# A minibinder against a Chryseobacterium YD repeat-containing protein

We begin with a 75-residue minibinder set against a YD repeat-containing protein from Chryseobacterium.

Target sequence: MKKLFYISVALSLFSCSSSDDIPADTPPPPPVIQTEKAYAYGVDGVGTPNPKEFYEFTFENGNLTNVKGRFYKIFMQMEDMFFPDKITTLSYSNNKVIVSELEGVNFQGYHEYRFTMENNRPVKQEHYYVNNVTGPGSVADTKTYTYEQDKLKKIYWKFEGPGGYEYFTTYYYSNNNLIKSELIERIGGIDNKLTTITYSDFDNAANPFKKLYLLNNDLYEKSLSANNFRKKVSVTENLNPANGNIPPKTSTKIWNYKYDTNGQVLLYFPIP

Starting binder: MKKYTLYPEVTKVKLDIDEDILYLDYSIIAKDDDDPEDEPEPSFLSIEIEDANKKAIFEFNEIIEEKIDEFIAKN

This is the structural model for those sequences.
Amino acid sequence: MKKLFYISVALSLFSCSSSDDIPADTPPPPPVIQTEKAYAYGVDGVGTPNPKEFYEFTFENGNLTNVKGRFYKIFMQMEDMFFPDKITTLSYSNNKVIVSELEGVNFQGYHEYRFTMENNRPVKQEHYYVNNVTGPGSVADTKTYTYEQDKLKKIYWKFEGPGGYEYFTTYYYSNNNLIKSELIERIGGIDNKLTTITYSDFDNAANPFKKLYLLNNDLYEKSLSANNFRKKVSVTENLNPANGNIPPKTSTKIWNYKYDTNGQVLLYFPIP
Amino acid sequence: MKKYTLYPEVTKVKLDIDEDILYLDYSIIAKDDDDPEDEPEPSFLSIEIEDANKKAIFEFNEIIEEKIDEFIAKN
Repeated sequence: MKKLFYISVALSLFSCSSSDDIPADTPPPPPVIQTEKAYAYGVDGVGTPNPKEFYEFTFENGNLTNVKGRFYKIFMQMEDMFFPDKITTLSYSNNKVIVSELEGVNFQGYHEYRFTMENNRPVKQEHYYVNNVTGPGSVADTKTYTYEQDKLKKIYWKFEGPGGYEYFTTYYYSNNNLIKSELIERIGGIDNKLTTITYSDFDNAANPFKKLYLLNNDLYEKSLSANNFRKKVSVTENLNPANGNIPPKTSTKIWNYKYDTNGQVLLYFPIP
Repeated sequence: MKKYTLYPEVTKVKLDIDEDILYLDYSIIAKDDDDPEDEPEPSFLSIEIEDANKKAIFEFNEIIEEKIDEFIAKN
């Protein structure tokens, strides 16, 4: 008579972690890229590379805290311009992020964007012009963010000035990529323009803009996709008959990213 | 009071990153408000703004307006 006995081990003896609440078999999200330097042409759109025009992004504990460099679209109604030494700071507390666009040492004020955060996503932004002596004035404009199924669905942007300007943007996704947005401009309670934006020619690379999303609207828009769109087409249509017969206006922007040997986006490379 | 309406148009914008100077070229038409047949030729003004990265956008606008006004007053 021979008995074989299996030693049963109670693996539950070492289960001391509340992480046993781990949800369903969803794979972990890919790592989020920390872009530390980037040429302006790669970030801001079509143009020729300029080795003197690059951003420097500083991270502390995984959070963006400082940016050297600032891009202005159609600066002085003429052309896009990059200022390499302008500073933006980001400060983090509880459920708030304060983004400050510093305007140099002799400037008596600056722009301050105050984000209210929920679930690590903005739900509100308030924009102030801050005087260095008298402090902030009243809020100049406000954004309200609405999410559906863990994705940004709508932004309502209201200006507090007498013109009564309001902007309503709705976002549409396919395969975790932003493929379309629709922007309604409303003036004095009257719908004035519709801009329909399509995003296409996605690469298969991880998105290097994910952590830059609080800096401006264009970077927030880029951050909404898992991969990188390389073509953006905007069609603007008049909605107000009082403006007369205005034909639709189309604009196209194209990005030609470089990639390293691992297929990751290469936004900065030293030039000898 | 005001005799002329100014029609400034920027024709060049350039930032010299090494010197931190913003260069602006303007074409300016000053039309006499009291002369509807006035067809003036444009005047041309070049503006240099030092320490450009240290200035706010509204400071550029204030400097430009001042330089245009000074130019018109001299000519």

The binder's first two strands lie against the target's Phe75, Met78, Met81 and Phe83. The loop between them reaches target Lys52, a later loop meets target Asp85 and Lys86, and the first helix covers target Tyr72, Phe75, Met76 and Phe107.

All structures and binding outcomes here are predicted rather than measured. Each design makes substitutions in the incumbent, the best binder so far, and is compared with it.

## The loops and the edges of the interface

If p.Lys54Tyr and p.Ile57Trp are made, predicted binding is much poorer. Lys54 only skims the target's 103–106 loop, while Ile57 rests on target Tyr72 and Phe75. The variant cannot be placed reliably; the added rings may crowd the interface.

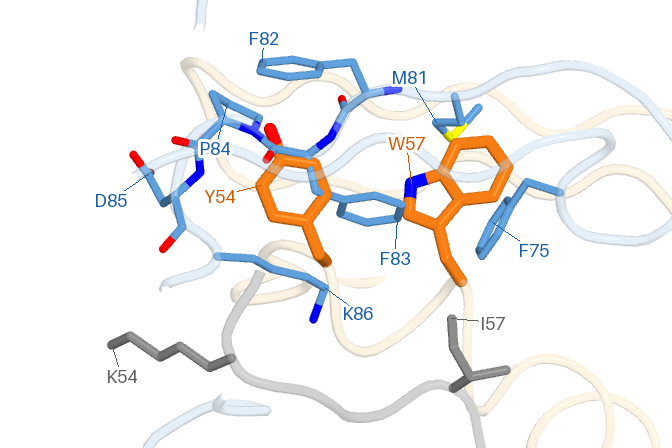
p.Lys54Tyr and p.Ile57Trp overlaid on the earlier pose near target Phe75 and Lys86, with old side chains gray, new ones orange and target residues blue. Here and below, any dashes link polar atoms that lie close in one sampled model; the description keeps to bonds found in a majority of the models.

Status of p.Ile17Tyr with p.Asn61Leu: predicted affinity is greatly diminished. Ile17 lies against target Lys52 and Pro84, and Asn61 grazes target Met76. No dependable pose emerges, perhaps because tyrosine fits the isoleucine's space badly.

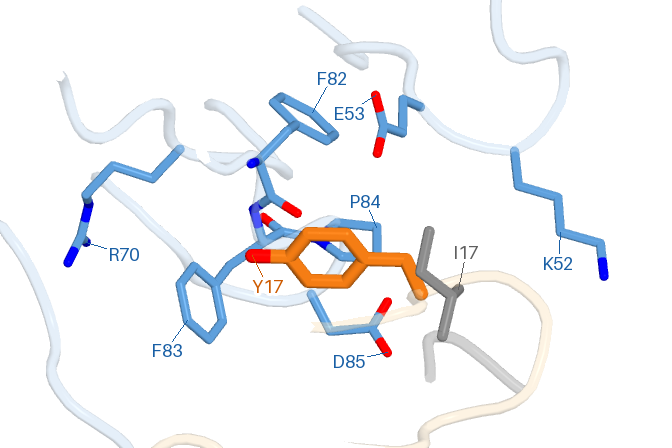
p.Ile17Tyr overlaid on the earlier pose near target Lys52 and Pro84.

For the p.Ala52Asn and p.Asn53Glu variant, modelled affinity declines sharply. Ala52 makes little contact, but Asn53 hydrogen-bonds to the backbone of target Asp85 and Lys86. Glutamate cannot donate hydrogen bonds and brings negative charge near Asp85, which may explain why the model finds no convincing placement.

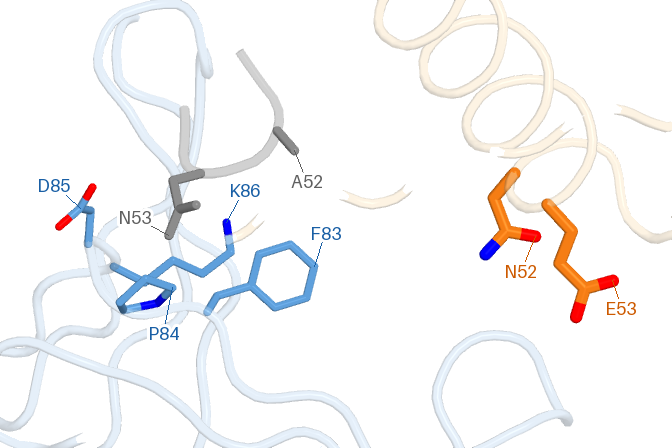
p.Ala52Asn and p.Asn53Glu overlaid on the earlier pose near target Asp85 and Lys86.

If p.Thr11Val and p.Leu24Phe are engineered in, the target is expected to find a far looser partner. These strand positions merely brush target Met78 and Met76, respectively. The variant's pose is uncertain, and such light contacts do not explain the loss.

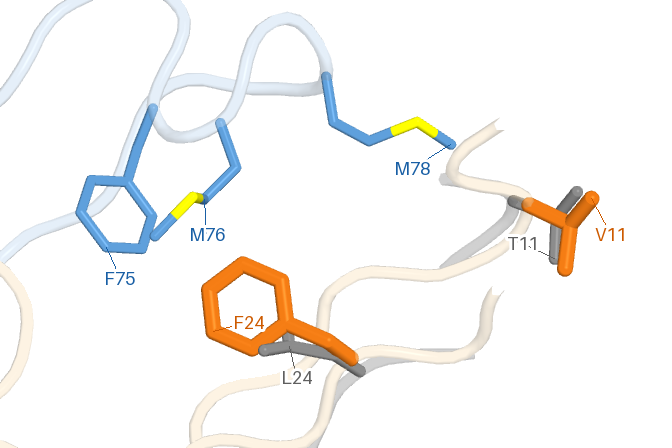
p.Thr11Val and p.Leu24Phe overlaid on the earlier pose near target Met76 and Met78.

## The helix and neighbouring loops

Compared with the incumbent, p.Ala56Gly with p.Asn61Leu is predicted to bind more strongly. Ala56 leans on target Glu103 and Phe107, which Gly56 hardly reaches, and Leu61 makes no lasting contact. Elsewhere, binder Val10, Asp18 and Leu22 gain packing against target Phe75, Lys52 and Ile74, respectively, while Ile57 leaves target Tyr72 and Ile64 leaves target Met76.

Glycine's flexibility or leucine's preference for helices may let the binder settle differently. Both substitutions carry forward. Leu61 is tolerated here, which casts suspicion on Tyr17 in the earlier pairing.

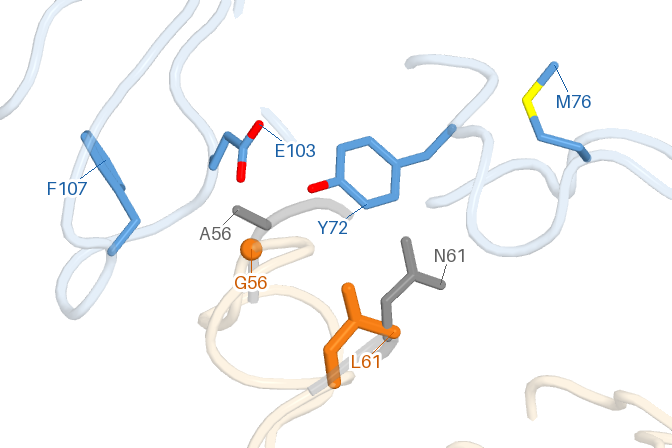
p.Ala56Gly and p.Asn61Leu near target Tyr72, Met76, Glu103 and Phe107.

With p.Glu59Asp and p.Ile64Phe, predicted affinity falls. The shorter Asp59 scarcely reaches target Asn106, which Glu59 contacts, and Phe64 gives up the isoleucine's contact with target Phe75. Binder Asn53 also loses its hydrogen bond to the target Lys86 backbone. A larger hydrophobic side chain need not pack better.

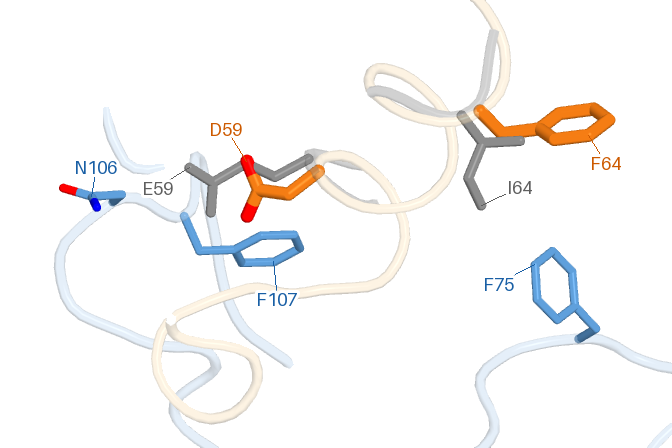
p.Glu59Asp and p.Ile64Phe near target Phe75 and Asn106.

If p.Asp18Trp and p.Asn53Met are made, binding is predicted to be far poorer. Tryptophan cannot replace Asp18's salt bridge to target Lys52, and methionine lacks the amide that Asn53 offers the target backbone. Losing either polar attachment could explain the absence of a reliable pose.

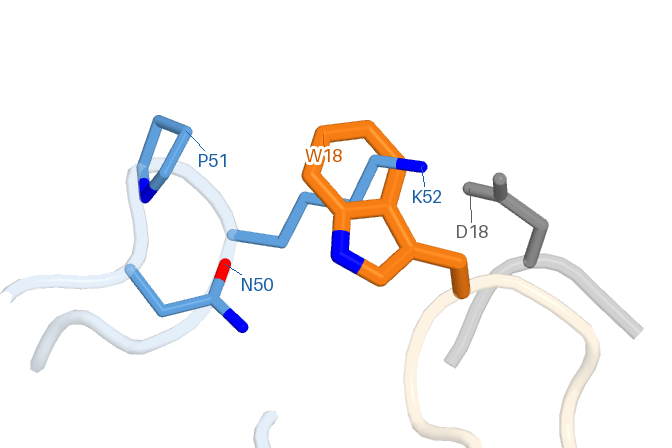
p.Asp18Trp overlaid on the earlier pose near target Pro51 and Lys52.

## The hydrophobic patch and its rim

Status of p.Val13Ile with p.Phe60Tyr: predicted affinity is retained. Ile13 keeps the valine's contacts with target Phe75, Met78 and Met81 and adds target Ile74. Tyr60 stays on target Tyr72 and Ile74 but leaves target Phe83, and binder Ile64 loses target Phe75. Gains and losses may cancel, and the incumbent stays.

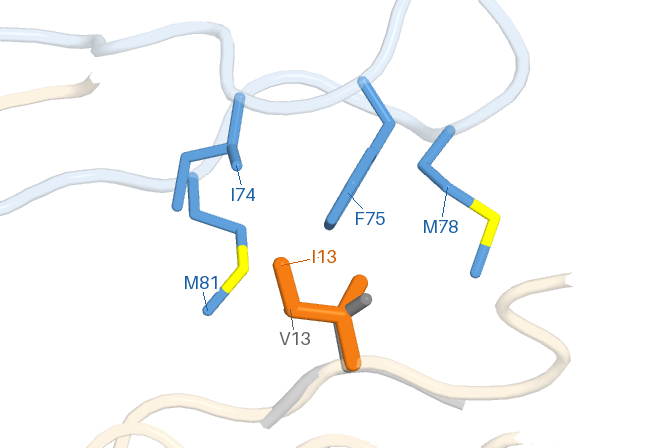
p.Val13Ile near target Ile74, Phe75, Met78 and Met81.

For the p.Leu22Gly and p.Ala52Lys variant, computed affinity declines steeply. Leu22 sits against target Ile74 and Met81, and glycine removes that side chain while probably destabilizing the strand. The new lysine may also put positive charge near target Lys86. No trustworthy pose is available to separate these explanations.

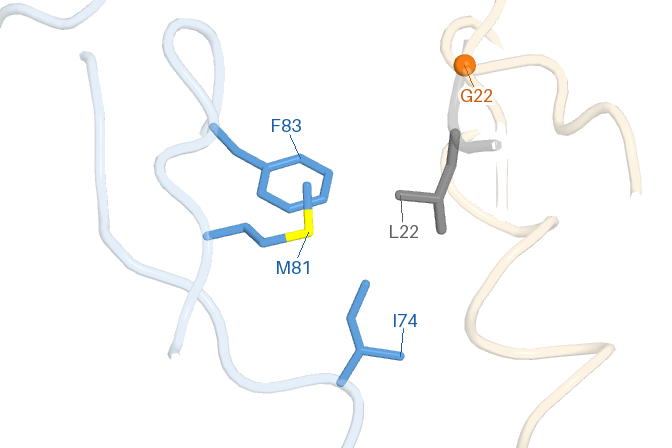
p.Leu22Gly overlaid on the earlier pose near target Ile74, Met81 and Phe83.

If p.Ile17His and p.Asp18Glu are introduced, the target is expected to find a looser partner. His17 keeps the isoleucine's contacts and adds a hydrogen bond to target Glu53. Glu18 preserves the salt bridge to target Lys52 but no longer nestles against it. An exposed hydrogen bond competes with water, so it may not repay a poorer fit.

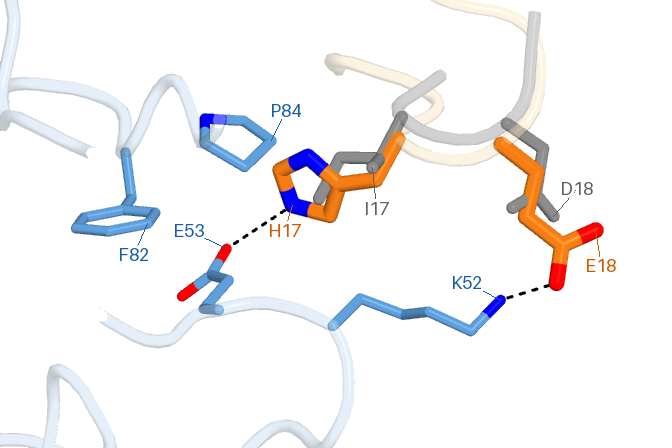
p.Ile17His and p.Asp18Glu near target Lys52, Glu53 and Pro84.

Against the incumbent, p.Val13Ala with p.Leu24Val is modelled as stronger. Ala13 keeps target Phe75 and Met81 but releases target Met78. Val24 touches target Phe75, as the leucine does, and binder Leu22 loses target Ile74. The contacts do not explain the gain, though smaller side chains might seat more comfortably and valine suits strands. Both substitutions join the incumbent.

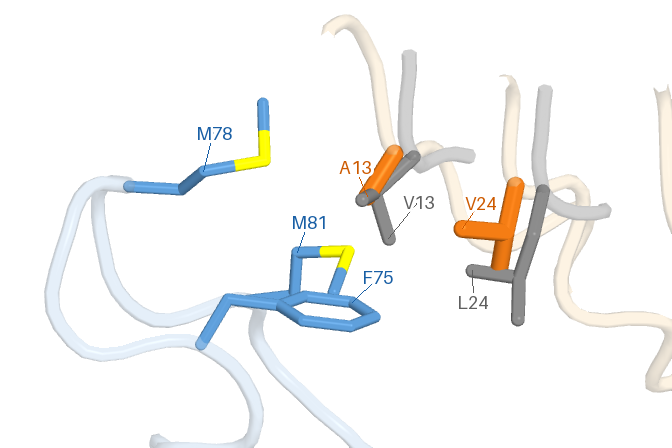
p.Val13Ala and p.Leu24Val near target Phe75, Met78 and Met81.

With p.Asp18Glu and p.Phe60Trp, expected affinity falls. Glu18 keeps both the packing and the salt bridge with target Lys52, and Trp60 adds target Lys86 to the phenylalanine's contacts. Binder Phe58 reaches target Tyr129, but binder Ile57 trades its backbone hydrogen bond to target Tyr72 for packing. The larger ring may displace the helix, although Glu18, shared with another weaker design, could also be responsible.

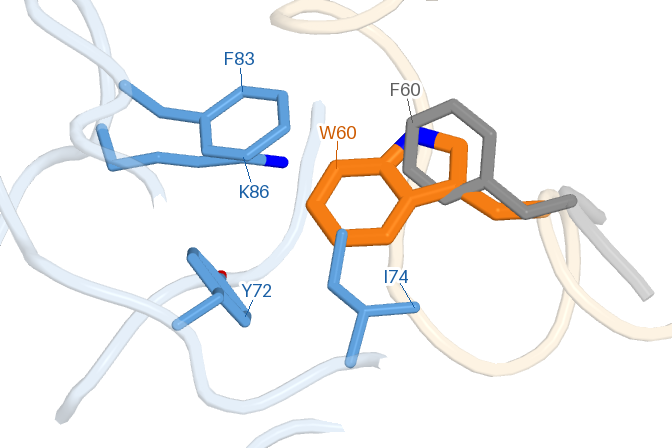
p.Phe60Trp near target Tyr72, Ile74, Phe83 and Lys86.

## The loops and the first strand

If p.Lys54Asp and p.Lys55Glu are made, predicted binding is much poorer. In the incumbent, Lys54 touches target Val105 and bonds to it backbone to backbone, while the Lys55 backbone bonds to target Lys86. The variant has no well-defined pose. Reversing both charges could disturb the loop or repel target Asp85 and Glu103.

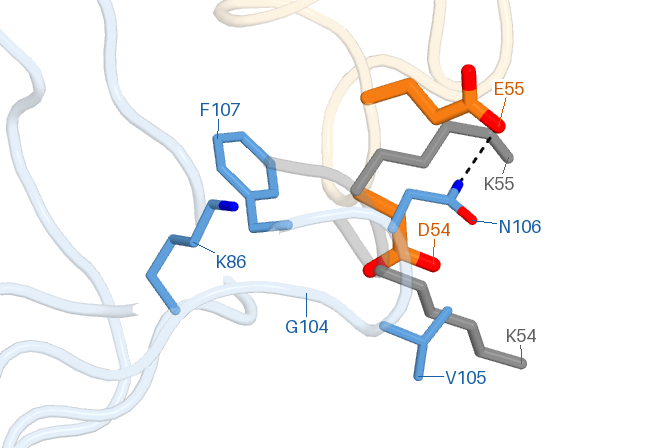
p.Lys54Asp and p.Lys55Glu overlaid on the earlier pose near target Lys86 and Val105.

Status of p.Lys54Glu with p.Phe58Asn: modelled affinity is severely diminished. An acid again replaces the lysine beside target Val105, and again no credible pose appears. Phe58 has no persistent target contact but may support the binder's fold, so charge cannot take the blame alone.

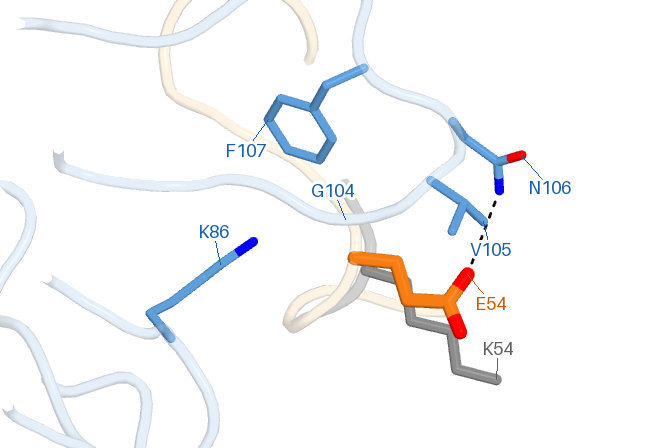
p.Lys54Glu overlaid on the earlier pose near target Gly104, Val105 and Asn106.

For the p.Leu15Arg and p.Ile17Ala variant, predicted affinity declines. Arg15 keeps the leucine's contact with target Phe83, reaches Pro84, forms a salt bridge with target Glu53 and bonds to the target Phe82 backbone. Ala17 touches only target Glu53, giving up Lys52 and Pro84.

Binder Asn53 shifts from target Phe83 toward Pro84 and gains a hydrogen bond to Asp85, while binder Ala13 and Asp18 lose packing against target Met81 and Lys52. The new polar bonds apparently fail to make up for the lost fit.

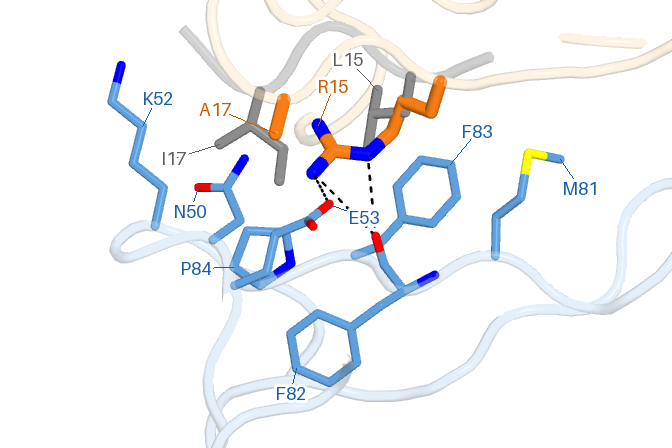
p.Leu15Arg and p.Ile17Ala near target Lys52, Glu53, Phe83 and Pro84.

If p.Val10Ala and p.Lys54Ala are engineered in, the target is expected to find an essentially unchanged partner. Ala10 keeps target Phe75 but loses Gln77 and Met78. Ala54 stops packing against target Val105 yet preserves the backbone hydrogen bond, suggesting that positive charge is dispensable here. The incumbent stays.

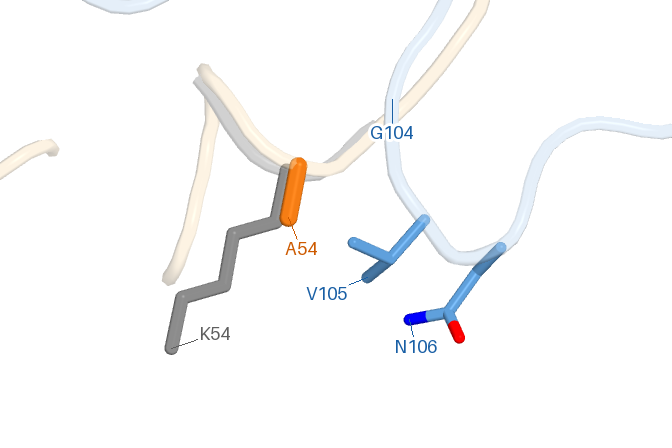
p.Lys54Ala near target Gly104, Val105 and Asn106.

## The whole interface

The best design carries p.Val13Ala, p.Leu24Val, p.Ala56Gly and p.Asn61Leu. It is predicted to bind far better than the starting design, with a confidently modelled interface.

Final binder: MKKYTLYPEVTKAKLDIDEDILYVDYSIIAKDDDDPEDEPEPSFLSIEIEDANKKGIFEFLEIIEEKIDEFIAKN

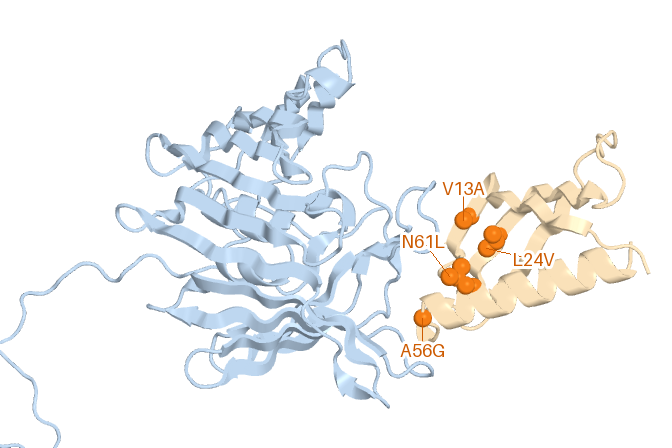
The final complex, with the target pale blue, the binder pale orange and side chains that differ from the start as orange spheres.

Because substitutions come in pairs, preferences at single positions remain inferences. The predictions favor modest hydrophobic side chains over target Phe75, Met81 and Phe83: the binder's Ala13, Leu15, Leu22, Val24 and Ile64, with valine or alanine at position 10. Binder Phe60 covers target Tyr72, Ile74 and Phe83, and Ile57 adds packing and backbone hydrogen bonds nearby.

At the rim, the predictions favor binder Ile17 against target Lys52 and Pro84, Asp18 for the salt bridge to Lys52, and the Asn53 amide for the target Asp85 backbone. Binder positions 54 and 55 hold target Val105 and Lys86 through backbone bonds, with lysine or alanine acceptable at 54. Gly56 and Leu61 are favored as a pair despite little direct contact.

The predictions argue against introducing bulky aromatics at most positions tested, putting acids at binder positions 53–55, stripping away Leu22, or trading hydrophobic fit for extra polar bonds.